Reading the interface of a minibinder against a SWIM-type domain protein

The starting design is a 92-residue minibinder that sets three strands against its target, a SWIM-type domain-containing protein from Methanomicrobiales.

Starting design: NLKPIPLAVLSKMDKSGKIERERVELREKDSLEEQINKVREMARKLGIDIEKELKKVKSKEELYDYIVKLAKELKKDPDINLVFYKVEPKNQ

Target: MDVTGFFTRLQEEGELTPFLRDEIIRIFGDRGRKALKALDERRVKKYRDFFVVVGTSDEYIVEDEFCSCPVYLYRGGGCWHVLAVKIAALTGDFEEYDLWYQDSWNAGSPADKQYLS

The predicted pose of the binder on its target:
Amino acid sequence: MDVTGFFTRLQEEGELTPFLRDEIIRIFGDRGRKALKALDERRVKKYRDFFVVVGTSDEYIVEDEFCSCPVYLYRGGGCWHVLAVKIAALTGDFEEYDLWYQDSWNAGSPADKQYLS
Amino acid sequence: NLKPIPLAVLSKMDKSGKIERERVELREKDSLEEQINKVREMARKLGIDIEKELKKVKSKEELYDYIVKLAKELKKDPDINLVFYKVEPKNQ
């Protein structure tokens, strides 16, 4: 199925079936594999302001089609973090926190933030 | 040469609990005027008036110092948040 058809069906099912997991890999390739791994590892988080995706050594802000990762910011797109969030938003596979993301930085974020003075 | 990108995200929660967000990327290629305009528009779209302070800014360094100060001042309102940090291109 195409991208639009995939997200329509994912919304209808509300969860990742084995068929839909195979479709993610077929449609999105390596980005799909990385997105699935992140979802399985509970790396997608939702704060008041936006989603955050936890990587190996850093965390990235995701909102709509935007990602704060270097792939998005310097190459204009094609990162797997946006894909992971799009899937998570339809399946509920995310951890939700009722606080602003910035307030979480002293509570055990895996990477130091680079700029606030 | 890829330069770090300062990123600002301003969020405001309305009375119904809905979040409105505005985001700017302050790229090295932007002039000071362009960066000031980005920050002005970000704040204006969420109803935050910062024109008086923006008129005092005379360099990119002063702009960034002001955004840090603004983020701290906005913490006084529990319904507003301003995230400001620098995105690095890659580990060196």
């Amino acid at each position: 199925m195409d991208v639009t058809g995939f997200f329509t069906r994912l919304q209808e099912e509300g969860e990742l079936t084995p068929f839909l997991r195979d479709e993610i890999i077929r449609i999105f390739g390596d980005r799909g594999r990385k997105a699935l791994k992140a979802l399985d590892e509970r790396r997608v988080k939702k704060y008041r302001d936006f989603f955050v995706v936890v990587g190996t050594s850093d965390e990235y802000i995701v909102e709509d089609e935007f990602c704060s990762c270097p792939v998005y910011l310097y190459r204009g797109g094609g990162c797997w973090h946006v894909l992971a969030v799009k899937i998570a938003a339809l399946t509920g596979d995310f951890e939700e926190y009722d606080l602003w993301y910035q307030d979480s930085w002293n509570a055990g974020s895996p990477a130091d933030k680079q700029y606030l003075s | 040469n890829l330069k770090p990108i300062p990123l600002a995200v301003l969020s405001k929660m309305d009375k119904s609990g809905k979040i409105e967000r505005e985001r700017v990327e302050l790229r090295e290629k932007d002039s000071l005027e362009e960066q000031i305009n980005k920050v002005r528009e970000m704040a204006r779209k969420l109803g935050i008036d910062i024109e008086k302070e923006l008129k005092k800014v005379k360099s990119k360094e002063e702009l960034y110092d002001y955004i840090v100060k603004l983020a701290k001042e906005l913490k006084k309102d529990p319904d507003i948040n301003l995230v400001f940090y620098k995105v690095e291109p890659k580990n060196q």

The binder's strands cover the target's Phe50, Ile61, Phe66 and Tyr115. At one end, binder loops gather around target Tyr74; at the other, several side chains meet target Trp100. Binder Arg21 and Arg23 form salt bridges with target Glu63. None of these binders has been made or tested, so structures and outcomes alike are computed. Each candidate makes replacements in the running best binder, initially the starting design.

Problem: Binder Pro4 and Ile80 graze target Tyr74 and Trp100, respectively, while Lys86 rests on target Tyr115. Does binding survive Pro4Ile, Ile80Met and Lys86Ile intact?

Solution: No, it is predicted to weaken. The candidate has no reliable placement on the target, and this comparison alone cannot separate the three replacements.

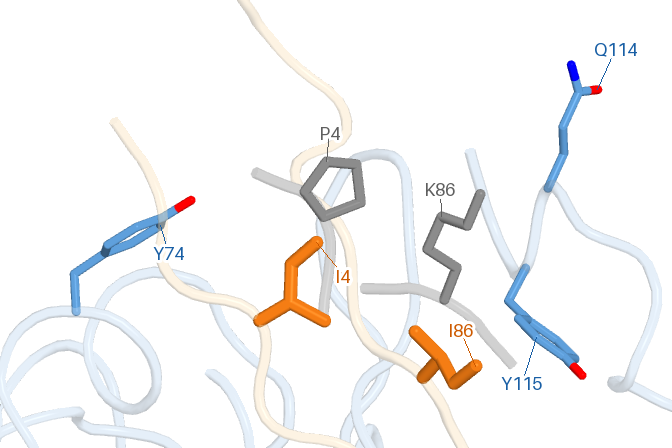
Lys86Ile and Pro4Ile near target Tyr74 and Tyr115, with old side chains gray, new ones orange and target residues blue. Here and below, any dashes link polar atoms that lie close in one sampled model; the text counts only contacts that most of the models share.

Problem: Binder Arg23 pairs with target Glu63 and touches Phe66; binder Tyr85 contacts target Ile61 and Tyr115 and hydrogen-bonds to Ser68. Are Arg23Leu and Tyr85Arg worth making?

Solution: Probably not; binding is predicted to fall sharply, with no dependable pose. Removing a salt bridge and putting charge into a largely nonpolar patch could both contribute.

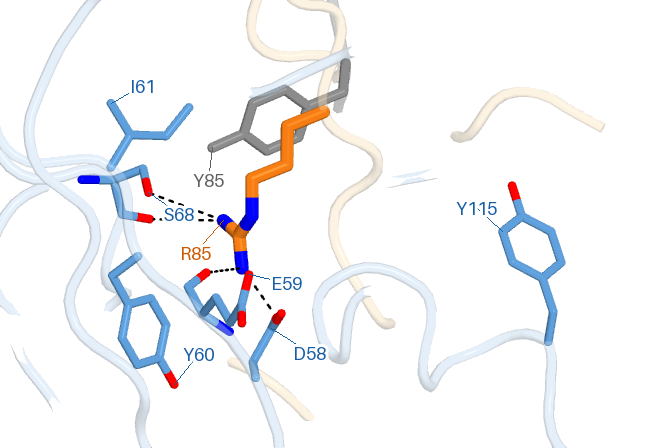
Tyr85Arg with target Ile61, Ser68 and Tyr115.

Problem: Binder Ile19 lies against target Arg48 and Trp100; binder Val87 touches target Leu73 and hydrogen-bonds through its backbone to Tyr74. If I introduce Ile19Val and Val87Pro, does binding go down?

Solution: Yes, predicted binding drops, and the placement becomes uncertain. Valine offers less surface than isoleucine, and proline may distort the third strand.

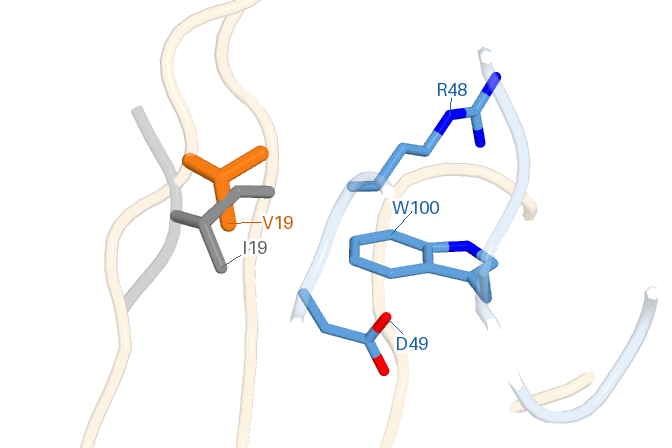
Ile19Val beside target Arg48, Asp49 and Trp100.

Problem: Binder Leu2 leans on target Tyr74, and Phe84 on target Tyr115. Do Leu2Val and Phe84Asp compromise recognition of the target?

Solution: Yes, modelled recognition suffers badly, and no convincing pose emerges. Aspartate is plausibly a poor substitute for a ring that meets another ring, though the shorter side chain at position 2 may also matter.

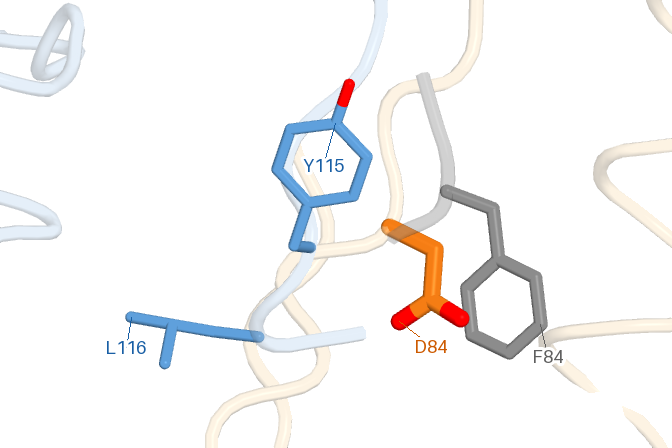
Phe84Asp beside target Tyr115 and Leu116.

Problem: Binder Lys86 lies along target Tyr115. Does Lys86Ile alone leave affinity intact?

Solution: No, predicted affinity drops and the pose is unsettled. This replacement could therefore account for the first candidate's decline. Lysine's long, flexible chain may fit the ring better than branched isoleucine does.

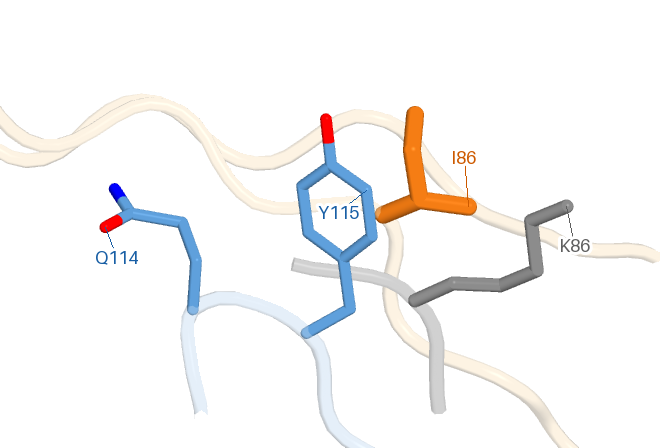
Lys86Ile beside target Gln114 and Tyr115.

Problem: Binder Arg21 hydrogen-bonds to the backbone of target Asp49, touches Phe50 and pairs with Glu63; binder Lys86 meets target Tyr115. Does binding survive Arg21Tyr and Lys86Trp?

Solution: No, it is predicted to weaken greatly, leaving no trustworthy pose. Tyrosine cannot reproduce the salt bridge, and tryptophan may be too bulky at position 86.

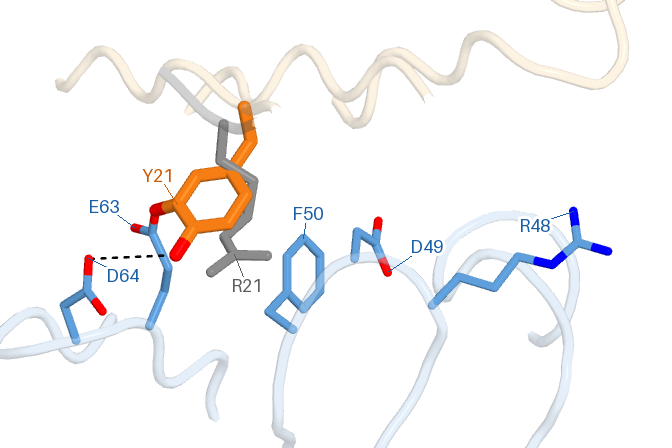
Arg21Tyr among target Asp49, Phe50, Glu63 and Asp64.

Problem: Binder Leu2 contacts target Tyr74, while Asp79 and Leu82 only brush target Trp100 and Gln102, respectively. Are Leu2Met, Asp79Met and Leu82Thr worthwhile?

Solution: Probably not; a large loss of binding is predicted, without a clear pose. The old contacts do little to explain a loss this size.

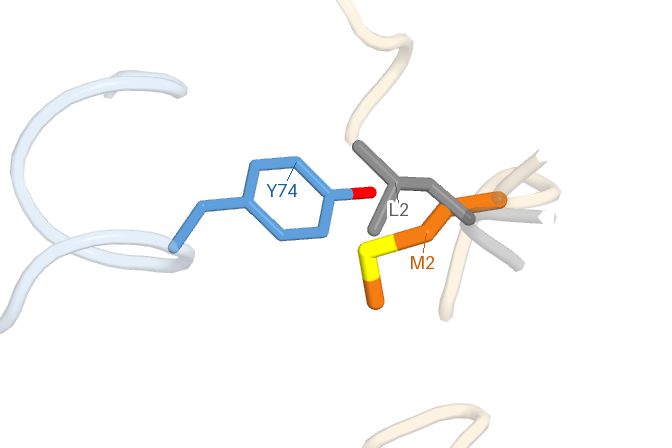
Leu2Met beside target Tyr74.

Problem: Binder Arg23 engages target Glu63 and Phe66, and Val87 engages target Leu73 and Tyr74. If I introduce Arg23Lys and Val87Pro, does binding go down?

Solution: Yes, it is expected to drop, and the docking is uncertain. Both candidates containing Val87Pro fare worse, casting suspicion on proline in this strand, although neither isolates it. Lysine keeps arginine's charge but has less reach.

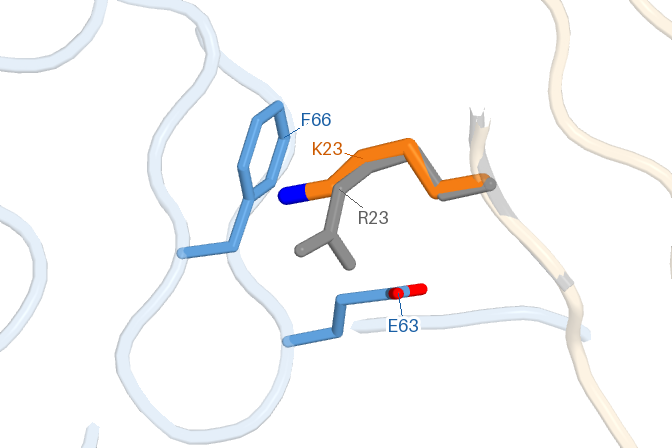
Arg23Lys, laid onto the earlier design's pose, near target Glu63 and Phe66.

Problem: Binder Arg21 reaches target Asp49, Phe50 and Glu63, while Val87 sits against target Leu73. Do Arg21His and Val87Ser compromise recognition?

Solution: Yes, severely in the prediction, with no settled placement. Histidine is shorter than arginine and mostly neutral, so it probably loses the salt bridge, while serine offers the target's leucine little nonpolar surface.

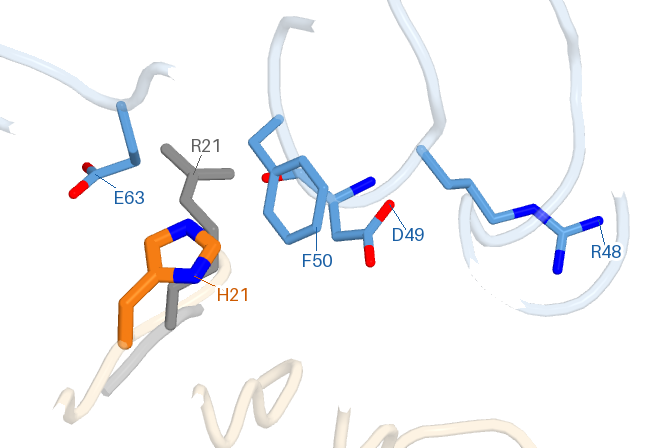
Arg21His among target Asp49, Phe50 and Glu63.

Problem: Binder Arg27 hydrogen-bonds to the backbone of target Leu73, and Phe84 rests on target Tyr115. Do Arg27Tyr and Phe84Asn leave affinity intact?

Solution: No, computed affinity falls steeply and the pose is unreliable. As with aspartate, a small polar residue may not suit position 84, but both results involve a second replacement.

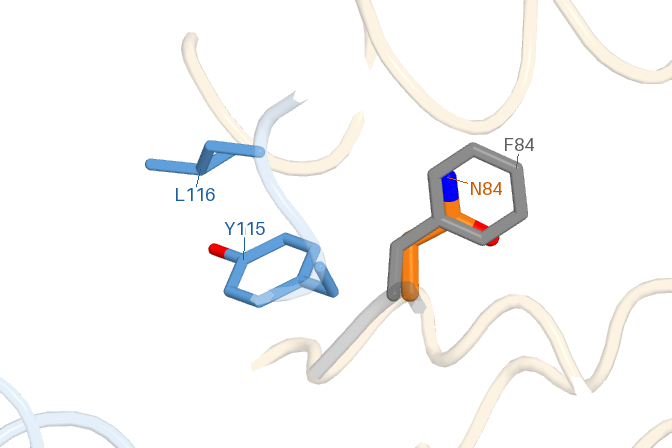
Phe84Asn beside target Tyr115 and Leu116.

Problem: Binder Glu25 touches target Leu73, and Tyr85 meets target Ile61, Ser68 and Tyr115. Does binding survive Glu25Leu and Tyr85Leu intact?

Solution: Yes, and it is predicted to improve, making this the running best. Leu25 covers target Phe66 as well as Leu73, while Leu85 meets target Gln114. The hydrogen bond to target Ser68 disappears, as does the one from binder Val87 to target Tyr74. Exchanging a charge for leucine beside two hydrophobic residues may outweigh those losses, though neither replacement is isolated.

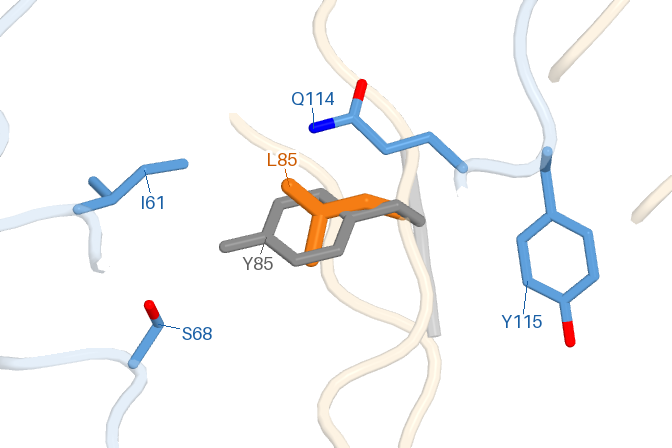
Tyr85Leu among target Ile61, Ser68, Gln114 and Tyr115.

Problem: In the running best, Pro6 contacts target Tyr115 and Lys75 forms a salt bridge with target Asp103. Are Pro6Ile and Lys75Leu worth making?

Solution: Probably not; binding is predicted to fall. Ile6 finds no lasting partner, and Leu75 only skims target Gln102. The binder shifts, gaining contacts through Leu7 and Val9 but losing those from Ser11 and Pro78 to target Trp100. These losses and the missing salt bridge may explain the decline.

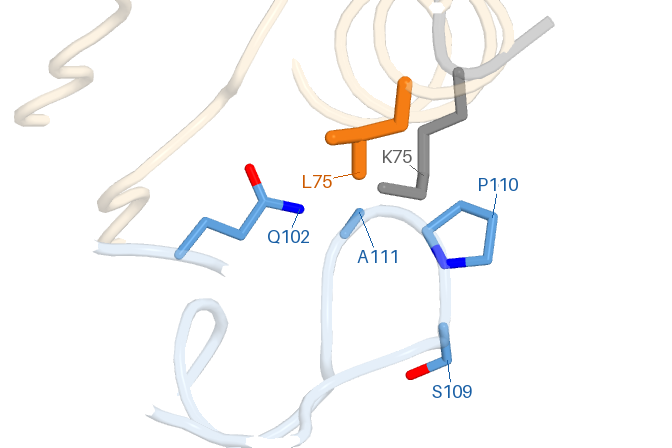
Lys75Leu near target Gln102 and Pro110, with the old binder laid onto the new pose.

Problem: Binder Val9 rests on target Phe50. If I introduce Val9Ile, does binding go down?

Solution: No, predicted binding goes up, and the replacement is carried forward. Ile9 keeps target Phe50 and also reaches Ile61. Its extra carbon probably fills a hydrophobic gap while preserving the branched shape that suits a strand.

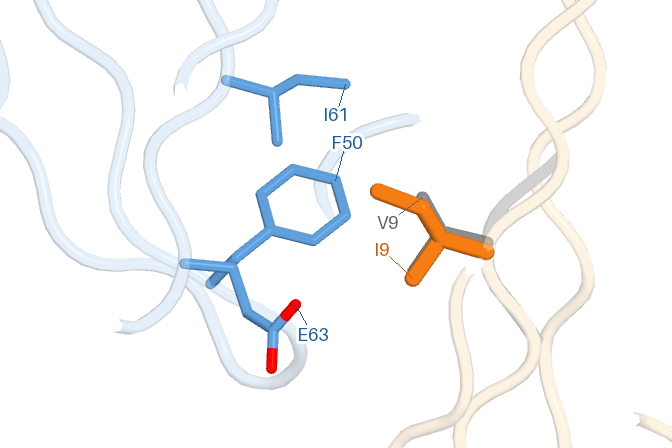
Val9Ile with target Phe50, Ile61 and Glu63.

Problem: Binder Ile19 and Asn81 both touch target Trp100, and Asn81 hydrogen-bonds to target Asp49. Do Ile19Trp and Asn81Met compromise recognition?

Solution: Yes, predicted recognition is far poorer. Both new residues still touch target Trp100, and Trp19 hydrogen-bonds to the backbone of target Arg48. However, position 81 loses its hydrogen bond, binder Ser11 and Pro78 lose target Trp100, and binder Leu25 loses target Phe66. Added bulk may be disturbing the surrounding fit.

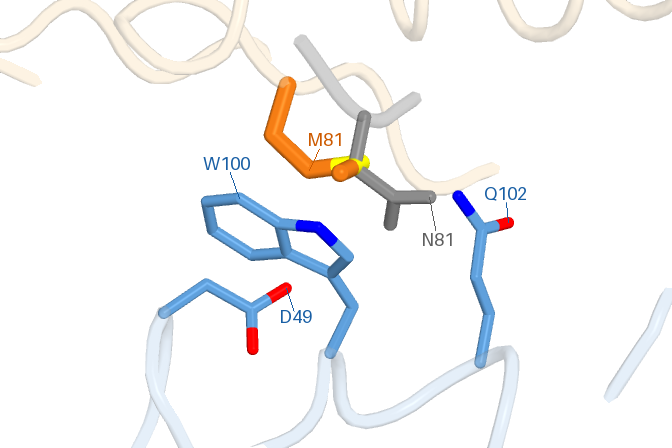
Asn81Met with target Asp49, Trp100 and Gln102.

Problem: Binder Lys3 grazes target Tyr74, and Leu7 lies against target Phe66. Do Lys3Pro and Leu7Tyr leave affinity unchanged?

Solution: No, predicted affinity increases, and both join the running best. The backbone of Pro3 hydrogen-bonds to target Tyr74, while Tyr7 spans target Ile61, Phe66 and Ser68. Proline may steady the loop and the ring may cover more surface, but their shares are unknown.

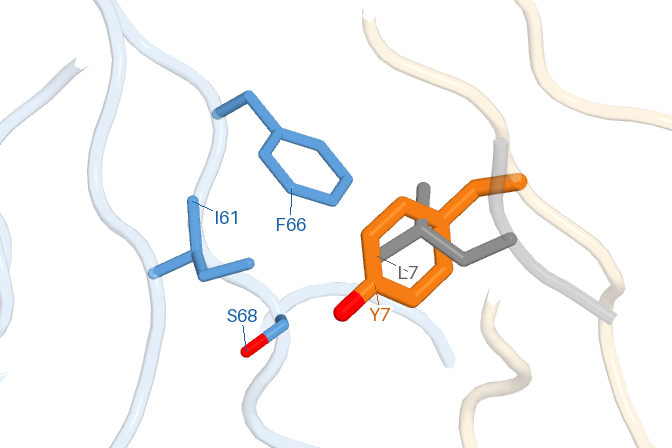
Leu7Tyr with target Ile61, Phe66 and Ser68.

Problem: Binder Pro6 and Phe84 both contact target Tyr115, while Gln92 brushes target Arg75. Does binding survive Pro6Tyr, Phe84Met and Gln92Glu intact?

Solution: Yes, modelled binding improves, and all three are kept. Tyr6 and Met84 settle against target Leu116. Met84 also makes a backbone-to-backbone hydrogen bond with that leucine and a backbone hydrogen bond to target Ser117. Glu92 has no stable partner, and binder Val87 loses touch with target Ser68. The joint gain may come from a better hold on the target's tail, with methionine preserving the nonpolar character that aspartate and asparagine lack.

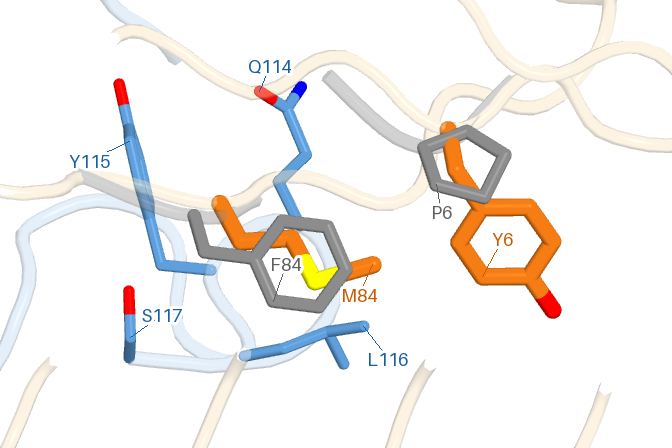
Phe84Met and Pro6Tyr along target Gln114, Tyr115, Leu116 and Ser117.

Problem: Binder Tyr7 now hydrogen-bonds to target Glu63 and touches Ser68; binder Lys90 scarcely reaches target Pro70. Are Tyr7Glu and Lys90Arg worthwhile?

Solution: Probably not; predicted binding falls a long way, and no reliable pose remains. Glutamate removes the ring and may be repelled by target Glu63, although a contribution from Arg90 cannot be excluded.

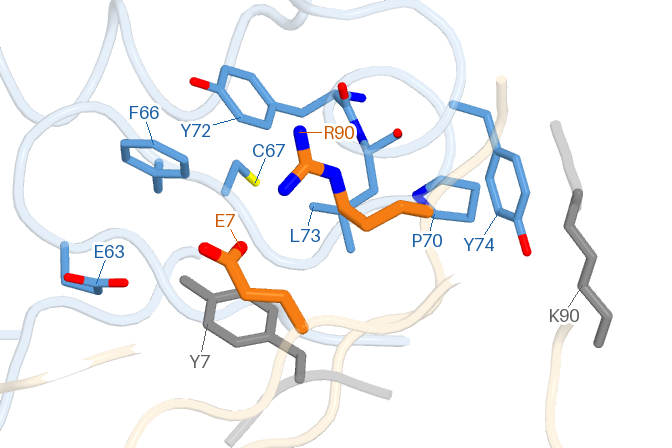
Tyr7Glu and Lys90Arg, laid onto the earlier design's pose, near target Glu63, Phe66 and Pro70.

Problem: Binder Glu88 skims target Pro70 and Tyr74, while Glu92 makes no persistent contact. If I introduce Glu88Lys and Glu92Leu, does binding go down?

Solution: No, it is predicted to hold about steady, and the running best stays unchanged. Lys88 remains peripheral. Leu92 meets target Pro70, Val71 and Tyr74 and makes a backbone hydrogen bond to Arg75. These gains may be offset as binder Arg21 loses its salt bridge to target Glu63 and Val83 loses contact with target Gln102.

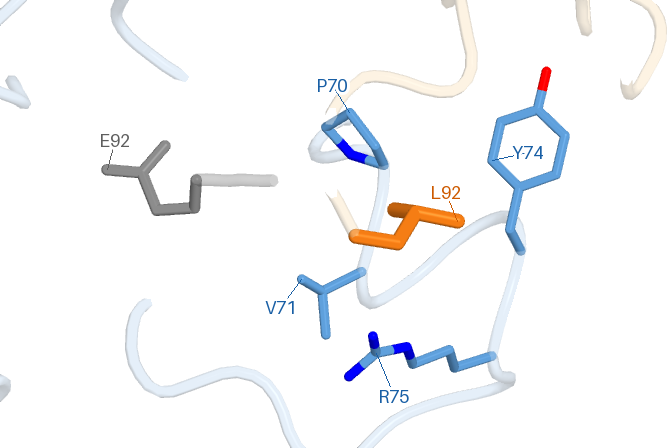
Glu92Leu near target Pro70, Val71, Tyr74 and Arg75, with the old binder laid onto the new pose.

The best design in the series carries Lys3Pro, Pro6Tyr, Leu7Tyr, Val9Ile, Glu25Leu, Phe84Met, Tyr85Leu and Gln92Glu. It ranks far above the start, and its interface is predicted with confidence.

Final design: NLPPIYYAILSKMDKSGKIERERVLLREKDSLEEQINKVREMARKLGIDIEKELKKVKSKEELYDYIVKLAKELKKDPDINLVMLKVEPKNE

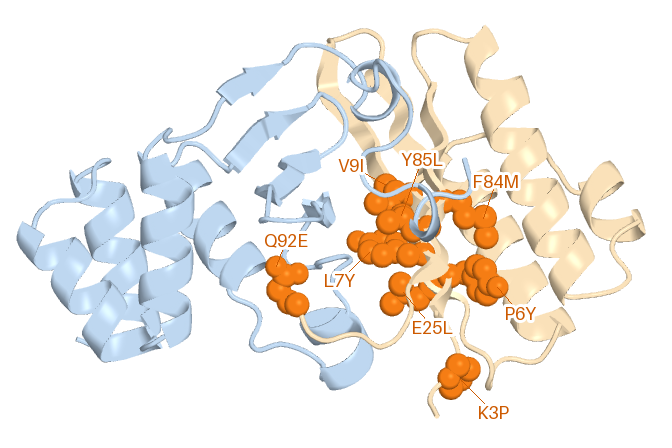
The whole final complex, with the target pale blue, the binder pale orange and side chains that differ from the start as orange spheres.

The predictions favor a binder that covers the target's Phe50, Ile61, Phe66 and Leu73 with hydrophobic strand residues: Ile9, Leu25, Val83, Leu85 and Val87. Of these, only Ile9 has a benefit shown in isolation. Beside that patch, target Glu63 and Asp64 suit the long, positive side chains of binder Arg21 and Arg23, with binder Tyr7 adding a hydrogen bond.

At the edges, the predictions favor binder Tyr6, Met84 and Lys86 along the target's tail, combining packing on its Leu116 with backbone hydrogen bonds from the latter two. They also favor keeping binder Leu2, Pro3, Ile5 and Pro89 around target Tyr74, and the moderate size of binder Ile19 and Asn81 beside target Trp100.

They disfavor isoleucine at binder position 86. Less certainly, because the replacements come in combinations, they disfavor giving up Arg21 or Arg23, negative charge at 7, positive charge at 85, small polar residues at 84, proline or serine at 87, and extra bulk at 19 and 81.